Interviewer: The target is a caspase family protein from Nonomuraea fuscirosea: MSGGRKALIIANDVYENPSLGRLRSPVQDARALARALGDPGIGGFEVRVVHNEPAYQMAGHIEDFFLDAVPGGLLVLHLSCHGVKSESGELFFAARNTRPNRLGSTAVPADFVQRCMRGSRSRSIVLFLDCLPT

The starting nanobody, numbered sequentially along its chain, is: QVQLVESGGGLVQAGGSLRLSCAASGFTLSSYHTYWYRQAPGKEREWVAAIFRGTGFTRYADSVKGRFTISRDNAKNTVYLQMNSLKPEDTAVYYCNVERRPTDGSNENYWGQGTQVTVSA

Computed backbone of the complex, before any changes:
Amino acid sequence: MSGGRKALIIANDVYENPSLGRLRSPVQDARALARALGDPGIGGFEVRVVHNEPAYQMAGHIEDFFLDAVPGGLLVLHLSCHGVKSESGELFFAARNTRPNRLGSTAVPADFVQRCMRGSRSRSIVLFLDCLPT
Amino acid sequence: QVQLVESGGGLVQAGGSLRLSCAASGFTLSSYHTYWYRQAPGKEREWVAAIFRGTGFTRYADSVKGRFTISRDNAKNTVYLQMNSLKPEDTAVYYCNVERRPTDGSNENYWGQGTQVTVSA
Repeated sequence: MSGGRKALIIANDVYENPSLGRLRSPVQDARALARALGDPGIGGFEVRVVHNEPAYQMAGHIEDFFLDAVPGGLLVLHLSCHGVKSESGELFFAARNTRPNRLGSTAVPADFVQRCMRGSRSRSIVLFLDCLPT
Repeated sequence: QVQLVESGGGLVQAGGSLRLSCAASGFTLSSYHTYWYRQAPGKEREWVAAIFRGTGFTRYADSVKGRFTISRDNAKNTVYLQMNSLKPEDTAVYYCNVERRPTDGSNENYWGQGTQVTVSA
């Protein structure tokens, strides 16, 4: 019936850099969302939950999620993490290893996520940003 | 049979260059994210560089950014790490790793045997 309903939930609440404060309840919220989306009577999604990985692994999950989509599928990406803006105003999503003075190598650019979405074969994509600016 | 084989390591003076290769057999390398890691004696393995399977974007650890370049040659089913301006701190065993994590919860992850790089002062 709903073969192609896939969800990726990324929840980052542990950061190596102390300037990135702990977010309240992103893992609890992610688990609750995963249960609702995965329930055959509610969402019927195949759900993967990922948390507290370094930026290069976080980016890899996001790329895999969009590349492995089937045409006609529904994709839900939920990001719960700090959002950090660079000096030029570019938005980055914080990962476990994010250093605000080294965003290019330690965070996931929003432009990267947008490029993954544009490259997907799915026609139906929902992005939830539960991100706190710093 | 899935196999990754690193090569190109050796002894080089500081300031020199080496090119590492990671050749894949039994699968198509461009279907996976490819990472280079390194491990110096007495230290934990650390990530060095990545090339993503879909976008082809590259990412680097701060310690190597500007000196190392990861690239992929799909015709040869091989990923390279071009290492320039080498420092004694770059001395380590370098490992090639490929990974893909489909939504169905599986994780496809393979490692090479490693190749030694030694940088003398």

Designer: Every structure and outcome here is a computed prediction, not a laboratory measurement.

Interviewer: How does Gly54→Phe/Thr55→Ser/Pro102→Tyr change predicted binding?

Designer: It erodes it severely. Originally, the binder's CDR2 residues Gly54 and Thr55 hydrogen-bond to target Glu63, and the backbone of CDR3's Pro102 bonds to target Arg48. The variant has no reliable pose, so no single edit can be blamed.

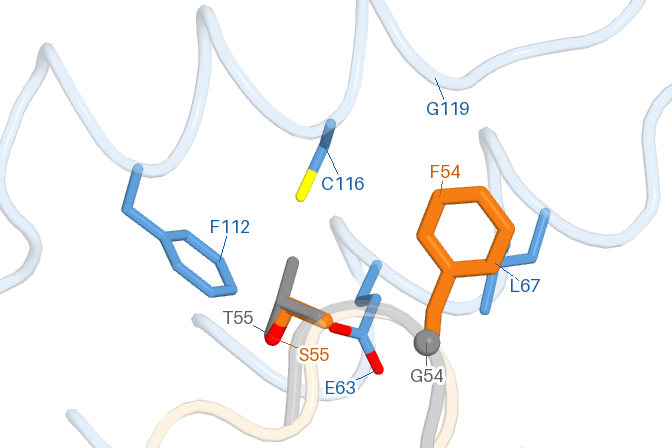
Thr55→Ser/Gly54→Phe laid onto the earlier pose near target Glu63 and Leu67, with old side chains gray, new ones orange and target residues blue. In every panel, a dashed line is a polar contact in that particular model; the description keeps to bonds found in a majority of the models.

Interviewer: Does Gly54→Phe/Arg100→Lys/Ser106→Leu strengthen or weaken the modelled complex?

Designer: It weakens it. Phe54 adds contact with target Glu63, Leu67 and Asp68, but both CDR3 positions lose their faint contacts. Binder Arg101 trades its salt bridge to target Glu53 for one to Asp68. Extra contact alone doesn't ensure improvement.

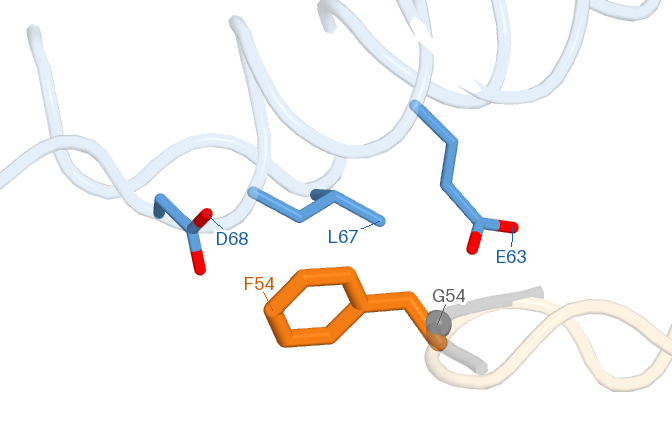
Gly54→Phe beside target Glu63, Leu67 and Asp68.

Interviewer: Is the Arg101→Asp variant predicted to bind worse than the incumbent?

Designer: Yes, worse. This CDR3 residue switches its salt bridge from target Glu53 to Arg48, while binder Pro102 loses its bond to Arg48. An acid probably fits poorly so near target Glu53 and Asp64.

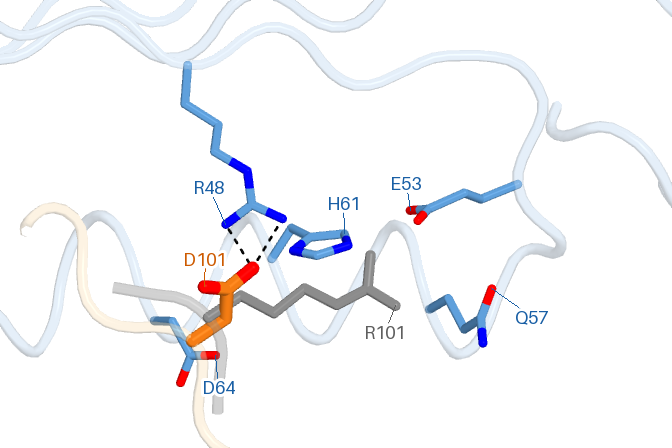
Arg101→Asp among target Arg48, Glu53, His61 and Asp64.

Interviewer: Would Arg100→Leu loosen or tighten the predicted grip?

Designer: Loosen it. Arg100 only grazes target Asp64 and Asp68, and leucine makes no lasting contact. Neighbouring Arg101 loses its bonds to target Glu53 and His61, so Arg100 may help position CDR3.

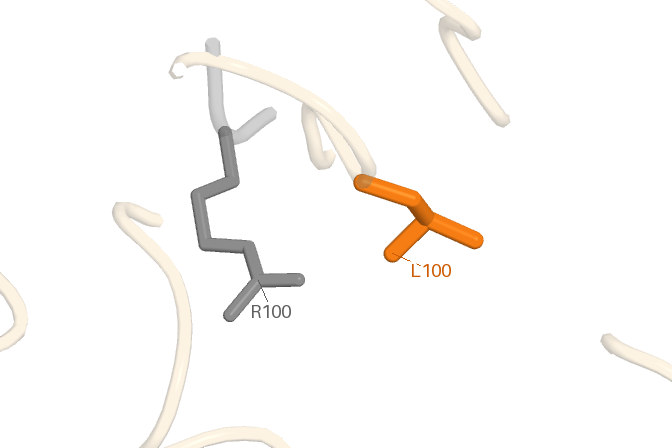
Arg100→Leu, with the old binder laid onto the new pose and no target residue close enough to draw.

Interviewer: What does Tyr35→Ile/Thr103→Arg/Asp104→Phe do to computed binding?

Designer: It erodes it badly. In the incumbent, CDR1's Tyr35 rests against target Tyr56, while in CDR3 Thr103 meets target Lys6 and Glu46, and Asp104 brushes Glu46. No trustworthy pose emerges to separate the edits' effects.

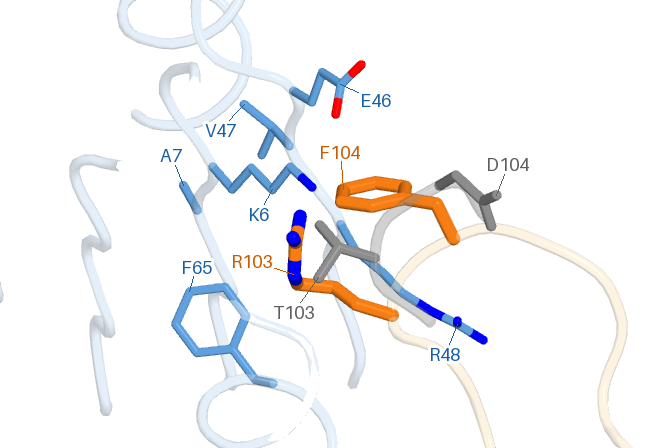
Thr103→Arg/Asp104→Phe near target Lys6, Glu46 and Arg48.

Interviewer: Does Arg53→Lys strengthen or weaken the predicted complex?

Designer: It weakens it. Lysine preserves this CDR2 position's salt bridges to target Asp64 and Asp68 and its backbone bond to Glu63. It loses contact with target Leu67, however, perhaps because its tip is smaller than arginine's.

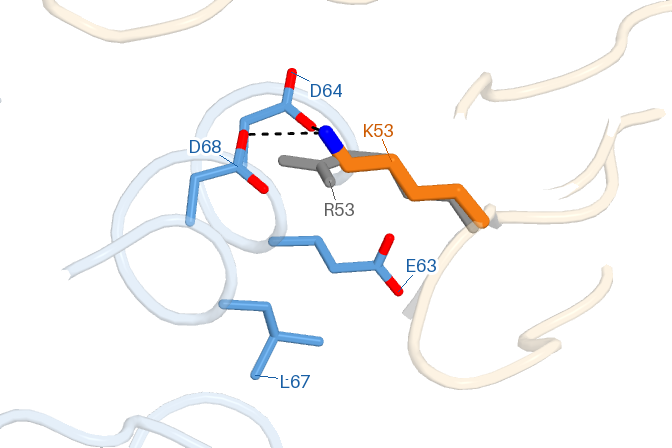
Arg53→Lys beside target Glu63, Asp64, Leu67 and Asp68.

Interviewer: Is Arg100→Gln expected to bind worse than the incumbent?

Designer: Yes. Glutamine doesn't engage the target, and binder Arg101 again loses target Glu53, as with leucine and the lysine combination. Arginine at position 100 seems to matter indirectly, in a way that polarity alone cannot replace.

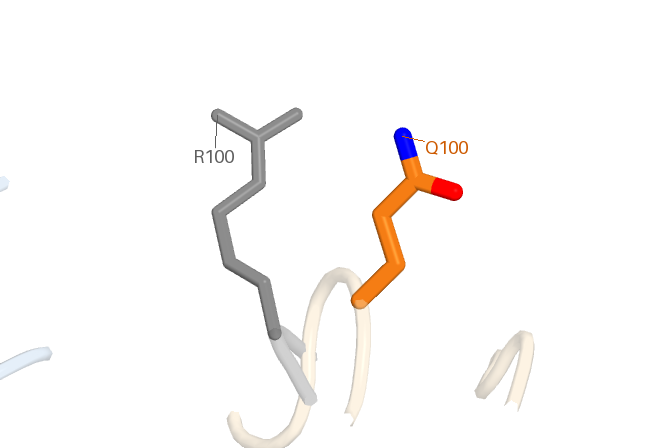
Arg100→Gln, with the old binder laid onto the new pose and no target residue within drawing range.

Interviewer: Does Pro102→Val loosen or tighten the modelled grip?

Designer: It loosens it. The backbone hydrogen bond to target Arg48 survives, and the contacts don't explain the decline.

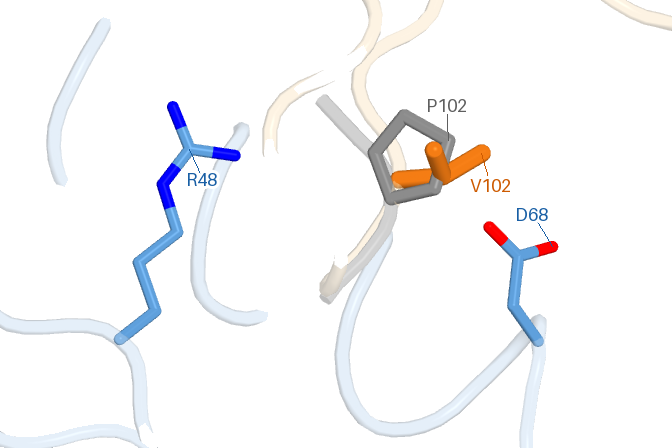
Pro102→Val near target Arg48 and Asp68.

Interviewer: How does Gly54→Phe/Gly56→Ala/Gly105→Glu affect predicted binding?

Designer: It erodes it. Phe54 again lies against target Glu63, Leu67 and Asp68. But position 56 in CDR2 stops brushing target Glu63, and position 105 in CDR3 loses its backbone bond to target Arg48. These glycines may allow turns that other residues resist, though none is tested alone.

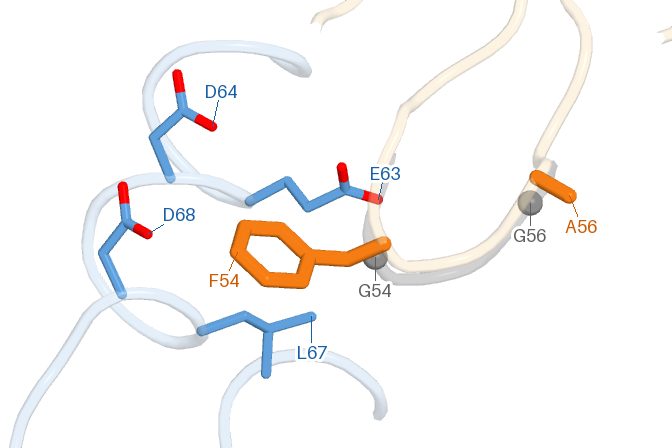
Gly54→Phe/Gly56→Ala near target Glu63, Leu67 and Asp68.

Interviewer: Does Phe52→Ser strengthen or weaken the computed complex?

Designer: It weakens it. This CDR2 ring covers target Ala59, Gly60, Glu63 and Phe112. Serine offers a hydrogen bond to Glu63 instead, while binder residues 53 to 55 lose their backbone bonds to that glutamate. Nonpolar bulk here probably seats the loop.

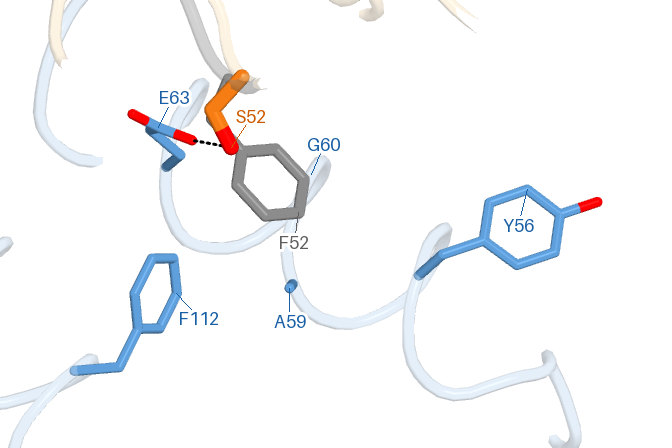
Phe52→Ser facing target Ala59, Gly60, Glu63 and Phe112.

Interviewer: Is Phe52→Leu/Arg53→Lys/Arg59→His predicted to bind worse than the incumbent?

Designer: No, better, and it becomes the incumbent. Leu52 covers the same patch as phenylalanine, and Lys53 keeps the salt bridges. At CDR2 position 59, arginine only skimmed the target, whereas histidine settles against target Ala55 and Tyr56. Binder Phe57 also gains target Pro109, although binder His33 loses its bonds to target Gly60 and Glu63. Lys53 alone was unfavorable, so the other edits may compensate, but the credit belongs to the combination.

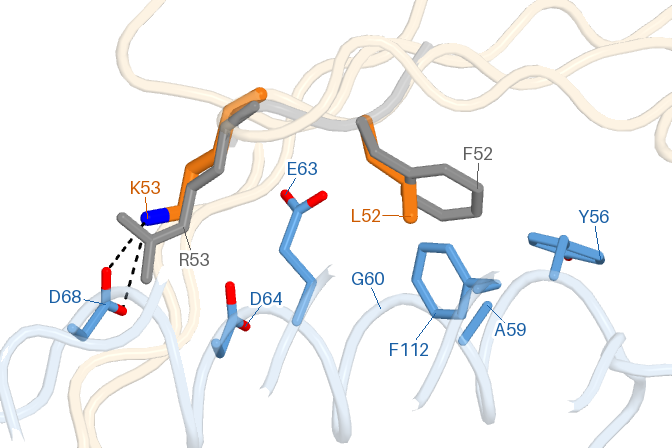
Phe52→Leu/Arg53→Lys beside target Ala59, Glu63, Asp64, Asp68 and Phe112.

Interviewer: Would Arg101→Ser loosen or tighten the predicted grip?

Designer: Loosen it. In the new incumbent, Arg101 hydrogen-bonds to target Gln57, leans on His61 and pairs with Asp64. Serine keeps only glancing contacts, presumably lacking both reach and charge.

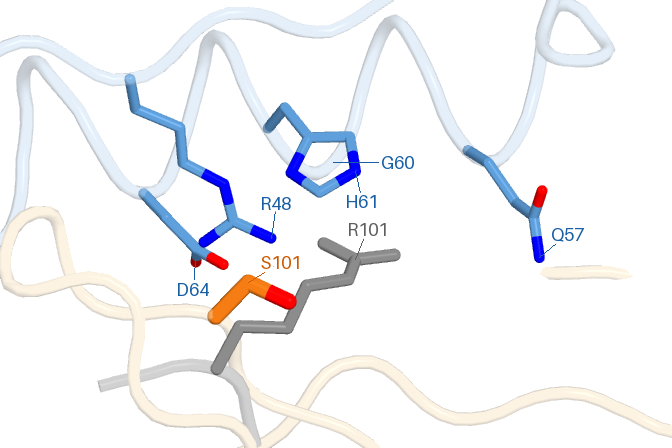
Arg101→Ser near target Gln57, His61 and Asp64.

Interviewer: What does Phe57→Ser/His59→Arg/Asp104→Pro do to modelled binding?

Designer: It erodes it sharply, leaving no dependable pose. Beforehand, CDR2's Phe57 covers target Pro109 and Phe112, His59 meets target Ala55 and Tyr56, and Asp104 has no stable partner. Removing both rings could be costly, but proline might also distort CDR3.

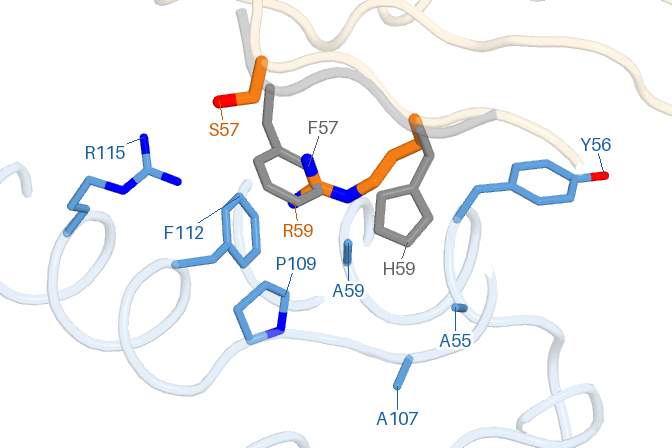
His59→Arg/Phe57→Ser laid onto the earlier pose near target Ala55, Tyr56, Pro109 and Phe112.

Interviewer: Does Thr55→Ser strengthen or weaken the predicted complex?

Designer: It weakens it. Serine retains the hydrogen bonds to target Glu63 but no longer nestles against it. Threonine's methyl group apparently supplies a useful close fit.

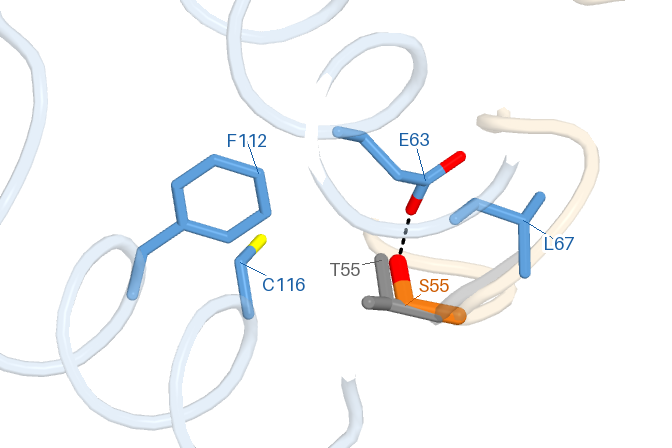
Thr55→Ser beside target Glu63, Leu67 and Phe112.

Interviewer: Is Pro102→Trp expected to bind worse than the incumbent?

Designer: No, better, so it carries forward. Proline by now only grazes target Arg48, and tryptophan does the same, so the contacts leave this gain unexplained.

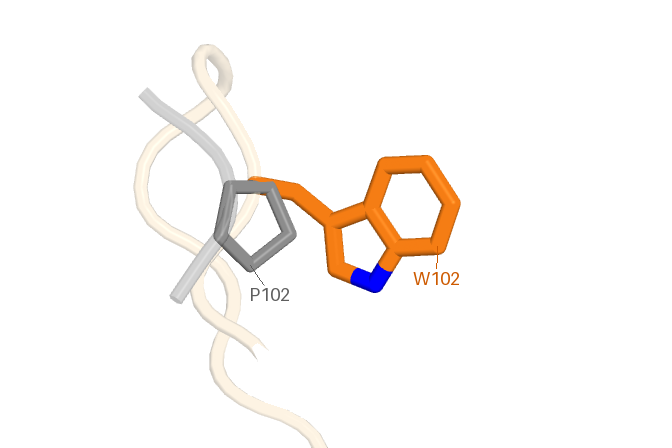
Pro102→Trp, with no target residue near enough to draw.

Interviewer: Does Phe57→Val/Arg101→Phe/Gly105→Asn loosen or tighten the computed grip?

Designer: It loosens it. Val57 keeps target Phe112 but loses Pro109. Phe101 lies against target Gly60, His61 and Asp64, yet cannot form arginine's salt bridge, and Asn105 loses a faint contact with target Arg48. Binder His59 also gives up bonds to the backbone of target Gly104 and Ser105. Any of these losses could contribute.

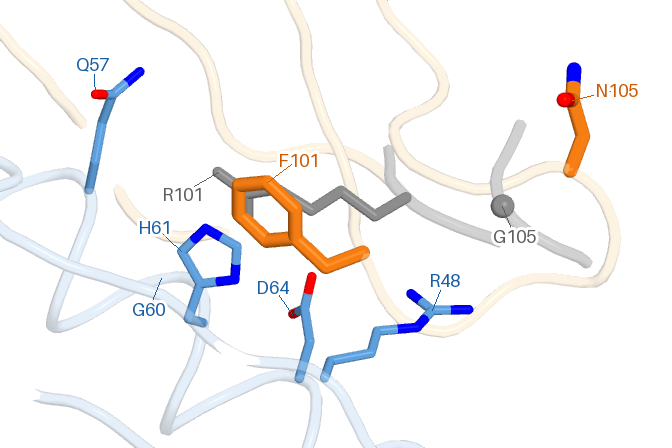
Arg101→Phe/Gly105→Asn near target Arg48, Gly60, His61 and Asp64.

Interviewer: How does His59→Tyr change predicted binding?

Designer: It boosts it, giving a new incumbent. Tyrosine keeps contact with target Ala55, Tyr56 and Ser105 and adds Ala59. It hydrogen-bonds to the backbone of target Ala107, replacing histidine's bonds to Gly104 and Ser105. The larger ring probably fills this site better while its hydroxyl reaches the target loop.

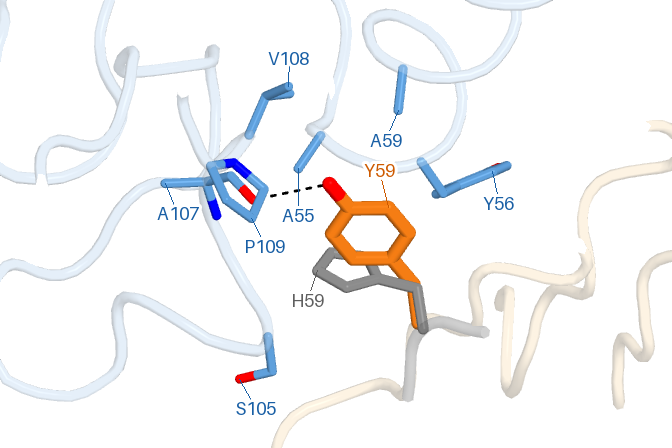
His59→Tyr among target Ala55, Tyr56, Ala59, Ser105 and Ala107.

Interviewer: Does Tyr59→Phe/Arg101→Val/Thr103→Ile strengthen or weaken the modelled complex?

Designer: It weakens it. Phe59 keeps target Ala55, Tyr56 and Ala59 but, lacking the hydroxyl, loses the Ala107 bond along with the Ser105 contact. Val101 forfeits the bonds to target His61 and Asp64, while Ile103 moves against target Lys6. The lost polar bonds are plausible causes, though neither edit is isolated.

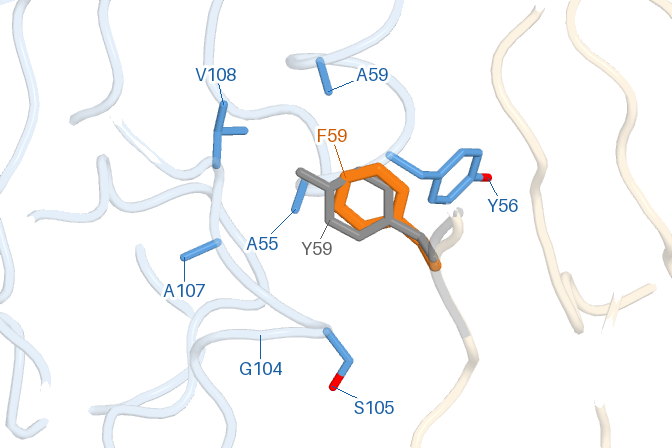
Tyr59→Phe near target Ala55, Tyr56, Ser105 and Ala107.

Interviewer: Which design comes out best?

Designer: The one carrying Phe52→Leu/Arg53→Lys/Arg59→Tyr/Pro102→Trp, which has a confidently modelled interface and is predicted to bind far better than the start: QVQLVESGGGLVQAGGSLRLSCAASGFTLSSYHTYWYRQAPGKEREWVAAILKGTGFTYYADSVKGRFTISRDNAKNTVYLQMNSLKPEDTAVYYCNVERRWTDGSNENYWGQGTQVTVSA

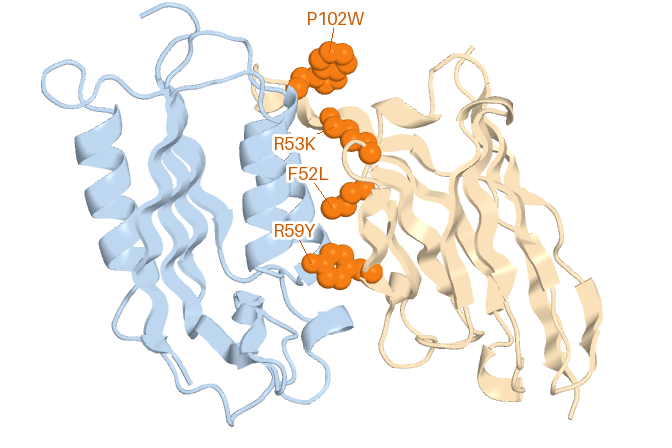
The whole final complex, with the target pale blue, the binder pale orange and side chains that differ from the start as orange spheres.

Interviewer: What does this target want from a binder?

Designer: The predictions favor a nonpolar surface bordered by well-placed hydrogen bonds and positive charges. Binder Tyr35, Tyr37, Trp47 and Ala50 gather around target Tyr56. Position 52 suits a hydrophobe such as leucine over target Ala59, Gly60 and Phe112, with Phe57 covering target Pro109 and Phe112. Position 59 favors tyrosine, whose ring meets the target helix while its hydroxyl can reach target Ala107.

Target Glu63 takes hydrogen bonds from the backbone of binder residues 53 to 55 and from Thr55's side chain. The acidic target residues Asp64 and Asp68 call for a positive charge at binder position 53, and binder Arg101 bonds to His61 and Asp64 on the target. Trp102 is favored for reasons the contacts don't reveal.

The predictions argue against serine at binder positions 52 or 55 and against replacing Arg101, or Arg100 despite its slight contact. Phe54 and replacements for Gly105 appear only in losing combinations, so the case against them is less certain.